# Antibody mutations against an Acidobacteriota CDGSH iron-sulfur domain-containing protein

Target, a CDGSH iron-sulfur domain-containing protein from Acidobacteriota (possibly a single domain): MGDFKVIVRNNGPYRLEGEGITICDQEGRVYGLAGRTVVSLCRCGHSANKPFCDGTHNKVGFQSECQAHELPPPQAEGVVTERRMIEENPGESDWCSSRTA

Starting antibody Fv, numbered sequentially along each chain: VH: QVQLLQGGAGLLKPSETLSLTCAVYGGSVSDIAISWIRQPPGKGLEWIGEIALYGITHYNPSLESRISISVDTSKNQVFLRVRFVTAADTAVYFCSGEDAEDGSGGKEIIWGQGTMVTVSS VL: DIVMTQSPLSLPVTPGEPASISCRSSQSLLYKNGGAPLVWYLQKPGQAPHLLIYLASKRASGVPGRFSGSGSGTDFTLKISRVEVEDVGVYYCMQQYGTSDTFGQGTKLEIK

A model of the two together, with the target as the first chain:
Amino acid sequence: MGDFKVIVRNNGPYRLEGEGITICDQEGRVYGLAGRTVVSLCRCGHSANKPFCDGTHNKVGFQSECQAHELPPPQAEGVVTERRMIEENPGESDWCSSRTA
Amino acid sequence: QVQLLQGGAGLLKPSETLSLTCAVYGGSVSDIAISWIRQPPGKGLEWIGEIALYGITHYNPSLESRISISVDTSKNQVFLRVRFVTAADTAVYFCSGEDAEDGSGGKEIIWGQGTMVTVSS
Amino acid sequence: DIVMTQSPLSLPVTPGEPASISCRSSQSLLYKNGGAPLVWYLQKPGQAPHLLIYLASKRASGVPGRFSGSGSGTDFTLKISRVEVEDVGVYYCMQQYGTSDTFGQGTKLEIK
Repeated sequence: MGDFKVIVRNNGPYRLEGEGITICDQEGRVYGLAGRTVVSLCRCGHSANKPFCDGTHNKVGFQSECQAHELPPPQAEGVVTERRMIEENPGESDWCSSRTA
Repeated sequence: QVQLLQGGAGLLKPSETLSLTCAVYGGSVSDIAISWIRQPPGKGLEWIGEIALYGITHYNPSLESRISISVDTSKNQVFLRVRFVTAADTAVYFCSGEDAEDGSGGKEIIWGQGTMVTVSS
Repeated sequence: DIVMTQSPLSLPVTPGEPASISCRSSQSLLYKNGGAPLVWYLQKPGQAPHLLIYLASKRASGVPGRFSGSGSGTDFTLKISRVEVEDVGVYYCMQQYGTSDTFGQGTKLEIK
């Protein structure tokens, strides 16, 4: 069983849990995690320690509630297929929608 | 639910190092941002600094050269040290805490009981 | 540093009457896509402060409805619609913008 997961906290960070977490900058350089198996990443955009969460989401009153949903399948040829729009959580910068399995 | 219990010495001579503790009960210090605030007798509140997730610290710029805040996760405690104290450091010192990851409803900030620190002149 | 200026510094009030406390910041506290990180504390005599208002206008759990906060940017107000004897103490605003928090000077509310 893979033990790695990302938990999207309501009104808070992306919480990464697992062994061997690797986070890189765009040049491929690895952030030092000092052996941590739990790391939280900024979702509100206001952390003073980006990419890591520093609690600022509480200070700014960040509001974002997400429910798991399915992404569309990858497109093999770049052909656009018609899809019904899935209702999303209004007023937030990230895409969150409800979807029944 | 979360409780903060303060400890440390209350009477110092000038030039000594002030050492205070803030012990966390009912929660993990790894999930809580802890701030230190002081209040000289008869005066207002002054923010000293904080220690947030991953041990990242921020300090009041006017005190930064003399203070350090640290965490010991094995003891579930946060520490404040103030070097080279003077009579101006006489105050009640508080720690306060907030869950740094939880963004659910209702904000809760817990305060320690305060520790009176006197620096004799 | 962001300077927080409270007025008045002393506020004698008759029970049952309203009270209003002003807090002004030396620069705007508004985050893009967020609220104002402005809190109000009450410190009753002999006690640690306790939270009244956060995000400028939201009441903390257990805070009576007679307390309300308003304002944005640089100008903030705490109002008590009907002062009660238990409301005596010192009221502080505090800003949490960026990485260095600062308090206002405090407003002492007392019964006259």

All structures and binding effects described here are model predictions, and experiments might show otherwise.

## Step 1. Light-chain G34W + P37D

In CDR-L1, light-chain G34 grazes target V60, while P37 rests against target K59. With G34W + P37D, predicted binding is weaker, and the starting design is kept. The variant cannot be placed reliably, so its contacts offer no explanation.

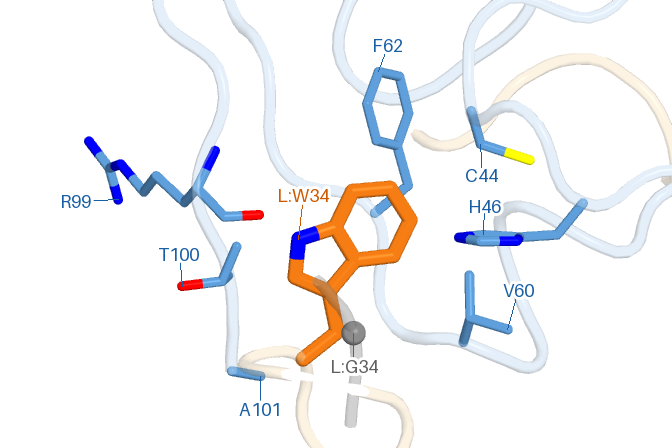
Light-chain G34W near target H46, V60 and F62, with the old side chain in gray, the new one in orange and target residues in blue. Throughout, dashed lines are the polar contacts of just the one model drawn; the description keeps to bonds found in a majority of the models.

## Step 2. Heavy-chain L53N + D102S

Heavy-chain L53, in CDR-H2, lies against target C53, and D102, in CDR-H3, only brushes target R9, H57 and N58. The modelled interaction is essentially unchanged by L53N + D102S, which is not adopted. The pose is too uncertain to show what either polar replacement does.

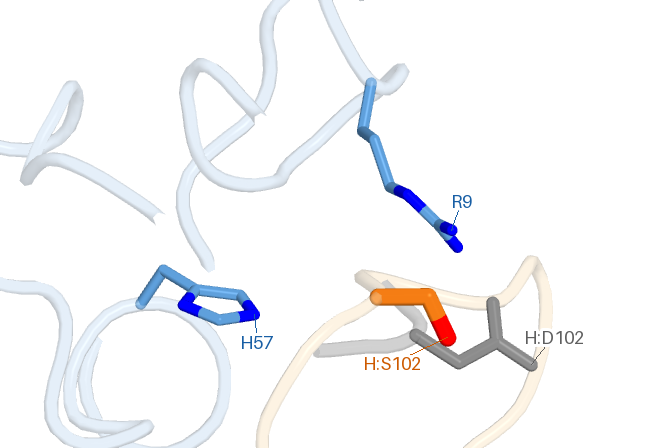
Heavy-chain D102S with target R9 and H57.

## Step 3. Heavy-chain E98H + light-chain Q96L

Heavy-chain E98, in CDR-H3, makes marginal contact with target N58, and light-chain Q96, in CDR-L3, packs against target K59. The pair is computed to be favorable, and this variant becomes the best design so far.

Light-chain L96 still meets target K59, where leucine may suit the hydrocarbon stem of lysine. Heavy-chain H98 has no persistent target contact, but CDR-H3 bonding shifts. Heavy-chain D102 gains hydrogen bonds to target H57 and N58, while E101 and G103 lose backbone bonds to target H57 and N11, respectively. Either mutation could be responsible for the gain.

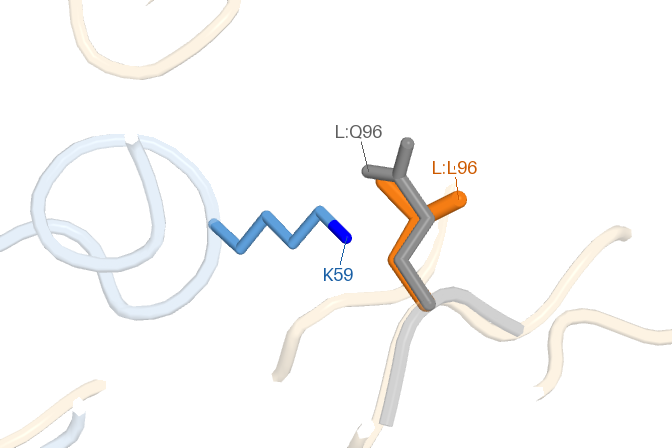
Light-chain Q96L with target K59.

## Step 4. Heavy-chain I56Y + light-chain D101E

Heavy-chain I56, in CDR-H2, contacts target N49, while light-chain D101, in CDR-L3, hardly reaches target K59. Predicted binding is stronger with these mutations, and both are carried forward.

Heavy-chain Y56 covers target A48 and N49 and hydrogen-bonds to the A48 backbone. Light-chain E101, longer by a methylene, forms a salt bridge with target K59. Heavy-chain A52 also settles against target D54, although light-chain P37 loses its packing on target K59. Extra reach plausibly helps at both mutated sites.

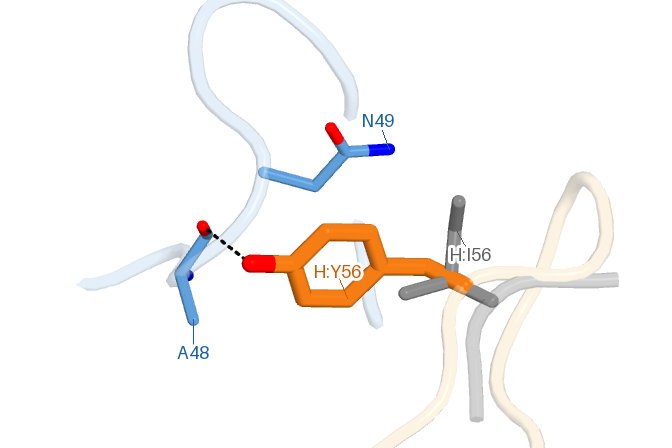
Heavy-chain I56Y with target A48 and N49.

## Step 5. Heavy-chain Y54V + light-chain K32N

Heavy-chain Y54, in CDR-H2, packs against target R36 and F52 and hydrogen-bonds to the target S40 backbone. Light-chain K32, in CDR-L1, now only skims target H46. The variant is expected to be a much weaker binder and is dropped.

Heavy-chain V54 retains only target R36, and light-chain N32 has no lasting contact. Losing the tyrosine ring and hydroxyl is a likely cost, which new polar contacts elsewhere apparently cannot offset.

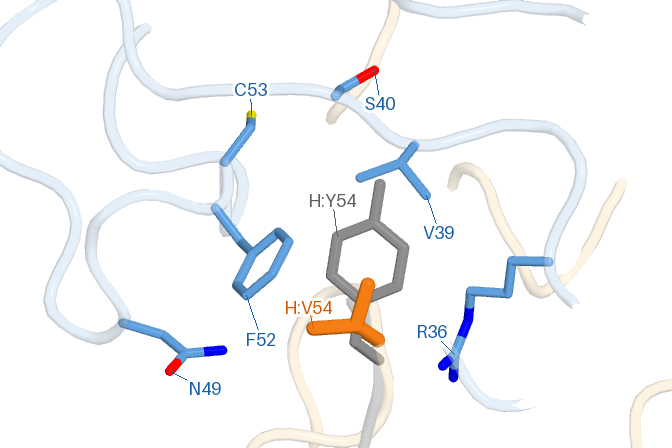
Heavy-chain Y54V with target R36, S40 and F52.

## Step 6. Heavy-chain L53V + Y54W

Heavy-chain L53 sits against target C53, next to Y54 and its contacts with target R36, S40 and F52. L53V + Y54W is strongly disfavored by the calculation and is discarded. No dependable pose emerges. Tryptophan is bulkier and lacks the hydroxyl, so aromaticity alone may not suffice, though the shorter valine could also contribute.

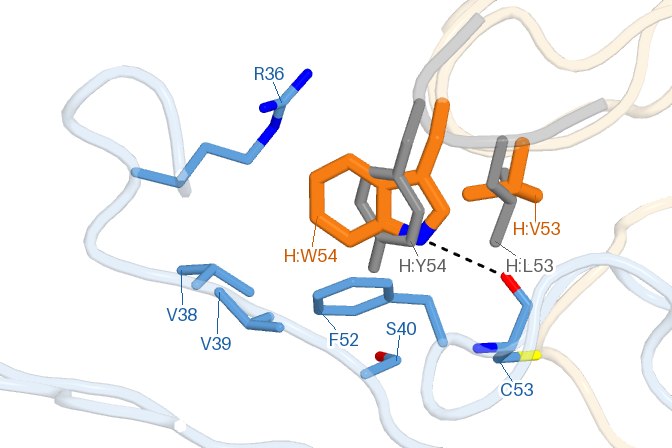
Heavy-chain Y54W and L53V with target R36, S40, F52 and C53.

## Step 7. Heavy-chain Y56V + G105P

Heavy-chain Y56 engages target A48 and N49, and the backbone of G105, in CDR-H3, hydrogen-bonds to target N58. The modelled interaction gets weaker with Y56V + G105P, so the step 4 design stays.

Heavy-chain V56 scarcely reaches target N49, and P105 packs against target N58 without the hydrogen bond. Heavy-chain D102 also loses a bond to that asparagine. Valine is probably too short, and proline both stiffens the loop and lacks a backbone NH.

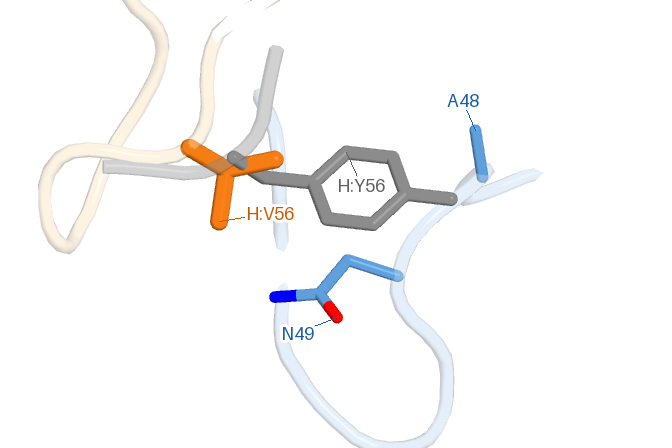
Heavy-chain Y56V with target A48 and N49.

## Step 8. Heavy-chain A100R + G106N

In CDR-H3, heavy-chain A100 lightly touches target C53, D54, G55 and H57, and G106 grazes target N58. Predicted binding is far weaker for A100R + G106N, and neither is retained.

Heavy-chain R100 makes only glancing contacts and no salt bridge with target D54, while N106 packs against target N58. Heavy-chain Y56 loses its hold on target A48. The long arginine may shift the antibody, but the contacts do not establish a cause.

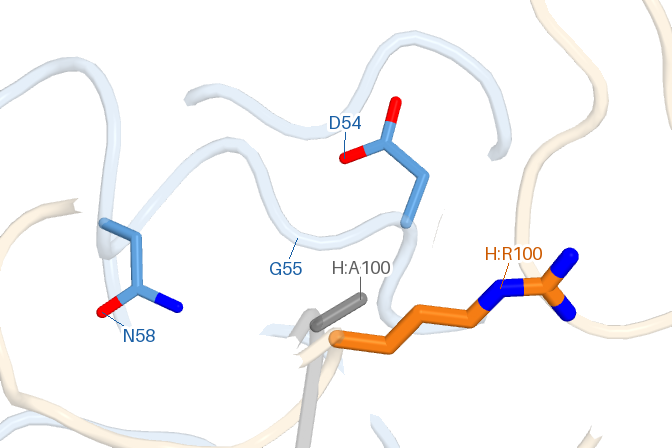
Heavy-chain A100R with target D54, G55 and N58.

## Step 9. Heavy-chain Y56N + E101H

Heavy-chain Y56 spans target A48 and N49. Heavy-chain E101, in CDR-H3, forms a salt bridge with target R15 and a hydrogen bond with target S40. This combination is computed to be unfavorable and is set aside.

Heavy-chain N56 keeps only target N49, and H101 hydrogen-bonds to target R15 and S40 without the charge pairing. Lost coverage of target A48, a poorer fit for histidine, or both could explain the decline.

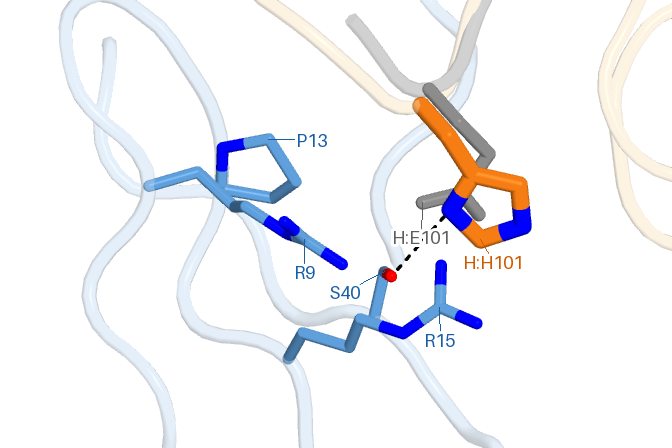
Heavy-chain E101H with target R9, P13, R15 and S40.

## Step 10. Heavy-chain G103F + light-chain P37I

Heavy-chain G103, in CDR-H3, skirts target N10, N11, H57 and N58, while light-chain P37 just reaches target K59. The modelled interaction gets much weaker, and the pair is rejected. Without a trustworthy pose the cause is unclear, although replacing glycine and proline could alter the shape of both loops.

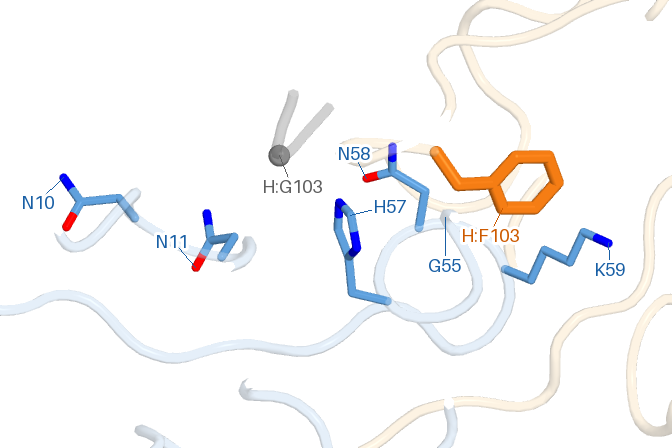
Heavy-chain G103F, overlaid on the earlier design's pose, with target N10, N11, H57 and N58.

## Step 11. Heavy-chain Y54R + D102Y

Heavy-chain Y54 contacts target R36, S40 and F52, and D102 hydrogen-bonds to target H57 and N58. The calculation heavily disfavors Y54R + D102Y, leaving the best design so far in place. The variant's placement is unresolved. Conceivably, the arginine is repelled by target R36, or the new tyrosine crowds CDR-H3.

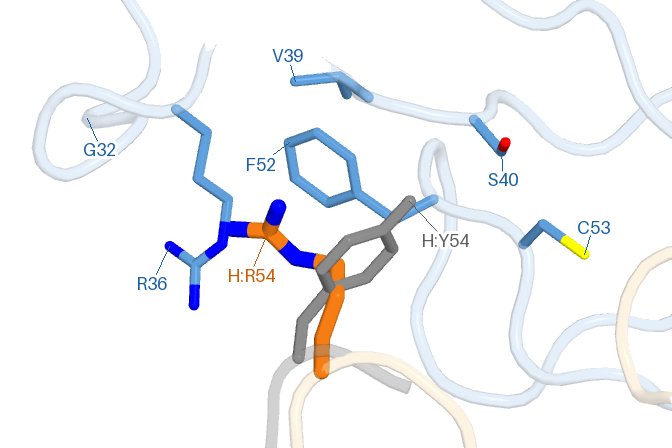
Heavy-chain Y54R with target R36, S40 and F52.

## Step 12. Heavy-chain L53R + light-chain L96P

Heavy-chain L53 and light-chain L96 provide nonpolar contacts with target C53 and K59, respectively. A far weaker binder is expected from these mutations, which are not kept.

Heavy-chain R53 hydrogen-bonds to target S40 but brings its positive charge close to target R15, suggesting repulsion. Light-chain P96 still contacts target K59, though proline might strain CDR-L3.

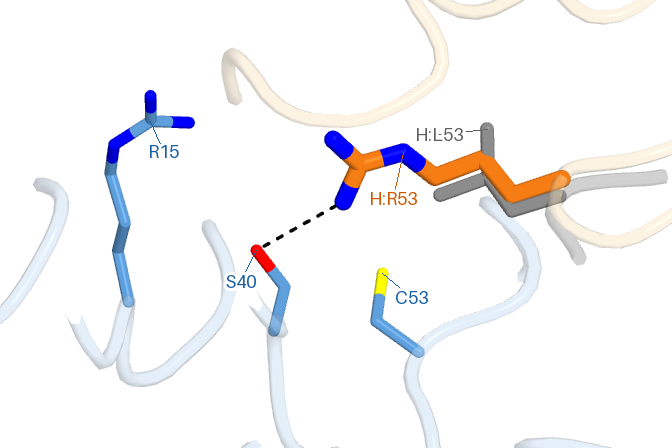
Heavy-chain L53R with target R15, S40 and C53.

## Step 13. Heavy-chain A52P + E101R

Heavy-chain A52, in CDR-H2, rests on target D54, while E101 pairs with target R15 and bonds to target S40. A52P + E101R is computed to be highly unfavorable and is abandoned. No reliable binding geometry is found. Charge reversal beside target R9 and R15 is a plausible cause, as is distortion of CDR-H2 by proline.

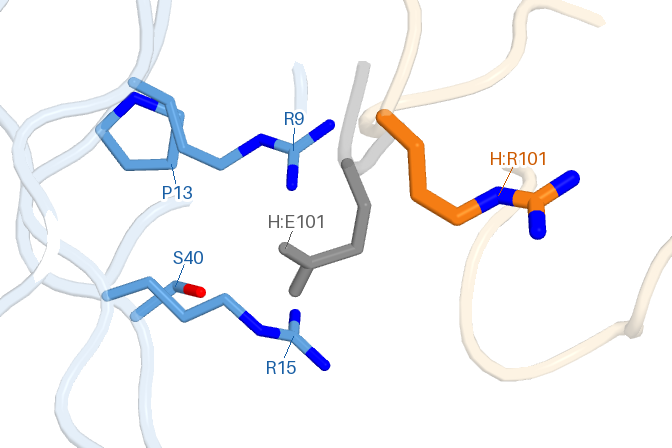
Heavy-chain E101R with target R9, P13, R15 and S40.

## Step 14. Heavy-chain Y56L + E101Q

Heavy-chain Y56 packs against target A48 and N49 and bonds to the A48 backbone, while E101 engages target R15 and S40. With Y56L + E101Q, predicted binding stays about level, and the step 4 design remains the reference.

Heavy-chain L56 covers target A48, N49 and D54, and L53 also reaches target D54. Heavy-chain Q101 keeps the bond to target S40 and adds a backbone bond to target R9. Neither the tyrosine hydroxyl nor the salt bridge appears indispensable, perhaps because these new contacts compensate.

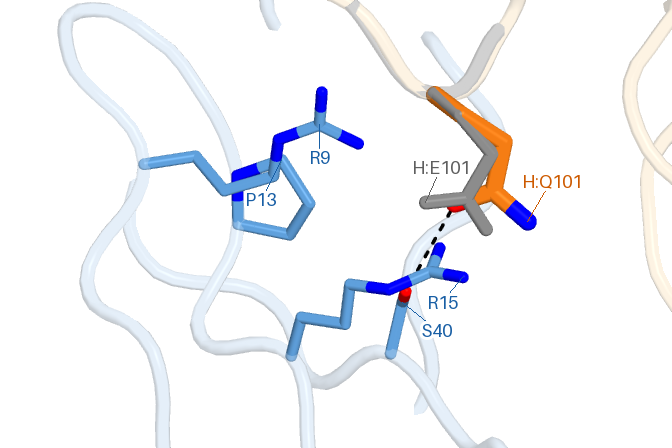
Heavy-chain E101Q with target R9, P13, R15 and S40.

## Step 15. Heavy-chain A100T + G105A

Heavy-chain A100 lies loosely beside target C53, D54, G55 and H57, and G105 bonds through its backbone to target N58. The variant is expected to be a weaker binder and is not taken forward.

Heavy-chain T100 packs against target G55 and makes a backbone bond to target H57, and A105 preserves the bond to target N58. However, heavy-chain D102 loses hydrogen bonds to target H57 and N58, suggesting that even modest added bulk here disturbs the loop.

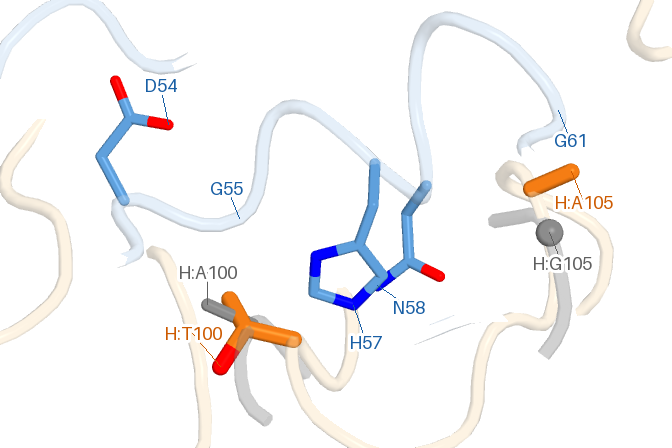
Heavy-chain A100T and G105A with target G55, H57 and N58.

## Step 16. Heavy-chain G106L + light-chain G35N

Heavy-chain G106 makes slight contact with target N58, and light-chain G35, in CDR-L1, shares a backbone-to-backbone hydrogen bond with target V60. The modelled interaction gets stronger, making this the best design so far.

Heavy-chain L106 packs against target N58 and K59, and light-chain N35 hydrogen-bonds to the backbone of target V60 and G61. Heavy-chain E101 gains a salt bridge with target R9, while D102 and S104 lose bonds to target N58. Both new side chains may fill room left by glycine, though their contributions cannot be separated.

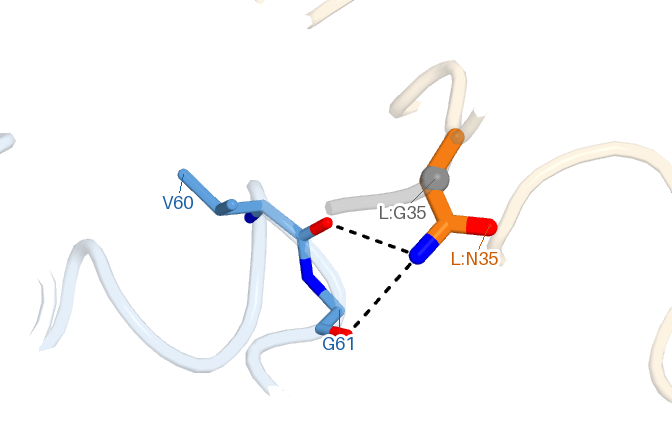
Light-chain G35N with target V60 and G61.

## Step 17. Heavy-chain A52L + K107L

Heavy-chain A52 contacts target D54, whereas K107, in CDR-H3, has no consistent target partner. A52L + K107L is disfavored by the calculation, so the step 16 design stands. Heavy-chain L52 still meets target D54, and L107 finds no steady partner either, leaving the decline unexplained by contacts.

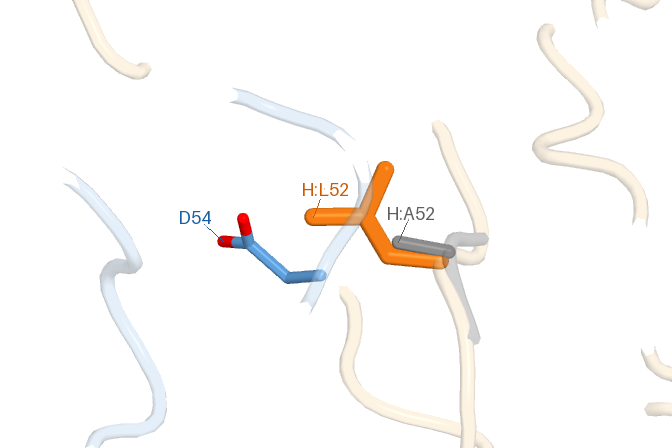
Heavy-chain A52L with target D54.

## Final design and what the predictions favor

The best design overall comes from step 16 and carries heavy-chain I56Y + E98H + G106L and light-chain G35N + Q96L + D101E. Its predicted binding is much stronger than that of the starting design, with moderate confidence in the interface.

Final sequence: VH: QVQLLQGGAGLLKPSETLSLTCAVYGGSVSDIAISWIRQPPGKGLEWIGEIALYGYTHYNPSLESRISISVDTSKNQVFLRVRFVTAADTAVYFCSGHDAEDGSGLKEIIWGQGTMVTVSS VL: DIVMTQSPLSLPVTPGEPASISCRSSQSLLYKNGNAPLVWYLQKPGQAPHLLIYLASKRASGVPGRFSGSGSGTDFTLKISRVEVEDVGVYYCMQLYGTSETFGQGTKLEIK

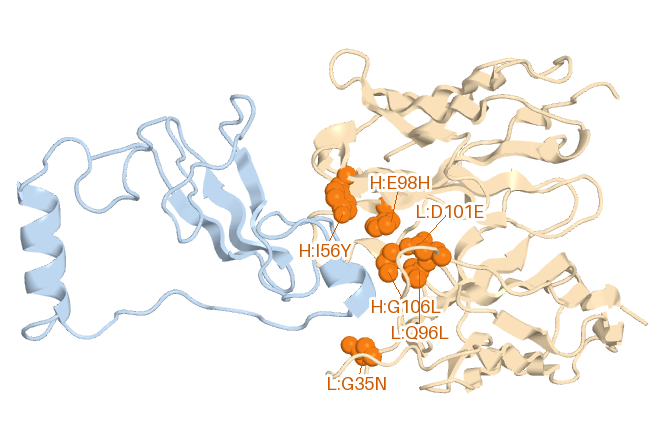
The final complex, with the target in pale blue, the antibody in pale orange and side chains that differ from the start as orange spheres.

Because every step pairs mutations, preferences at single positions are inferences. The predictions favor surrounding target K59 with acidic groups at the tip (heavy-chain E50, light-chain E101) and nonpolar packing (heavy-chain L106, light-chain P37 and L96). Nearby, the backbone of target V60 and G61 suits hydrogen-bonding side chains such as light-chain N33 and N35.

In CDR-H2, they favor tyrosine at heavy-chain 54, against target R36, V39, S40 and F52. Heavy-chain 56 appears to need enough reach to cover target A48 and N49, which tyrosine or leucine provides. Heavy-chain A52 and L53 supply packing around target C53 and D54.

Target R9, R15 and S40 suit glutamate at heavy-chain 101, with glutamine apparently tolerated. Target H57 and N58 are held mainly by the CDR-H3 backbone, which seems to do best with small residues at heavy-chain 100, 103 and 105. The predictions argue against positive charges facing target R9, R15 or R36, added bulk at those small CDR-H3 positions, and new prolines in the contacting loops.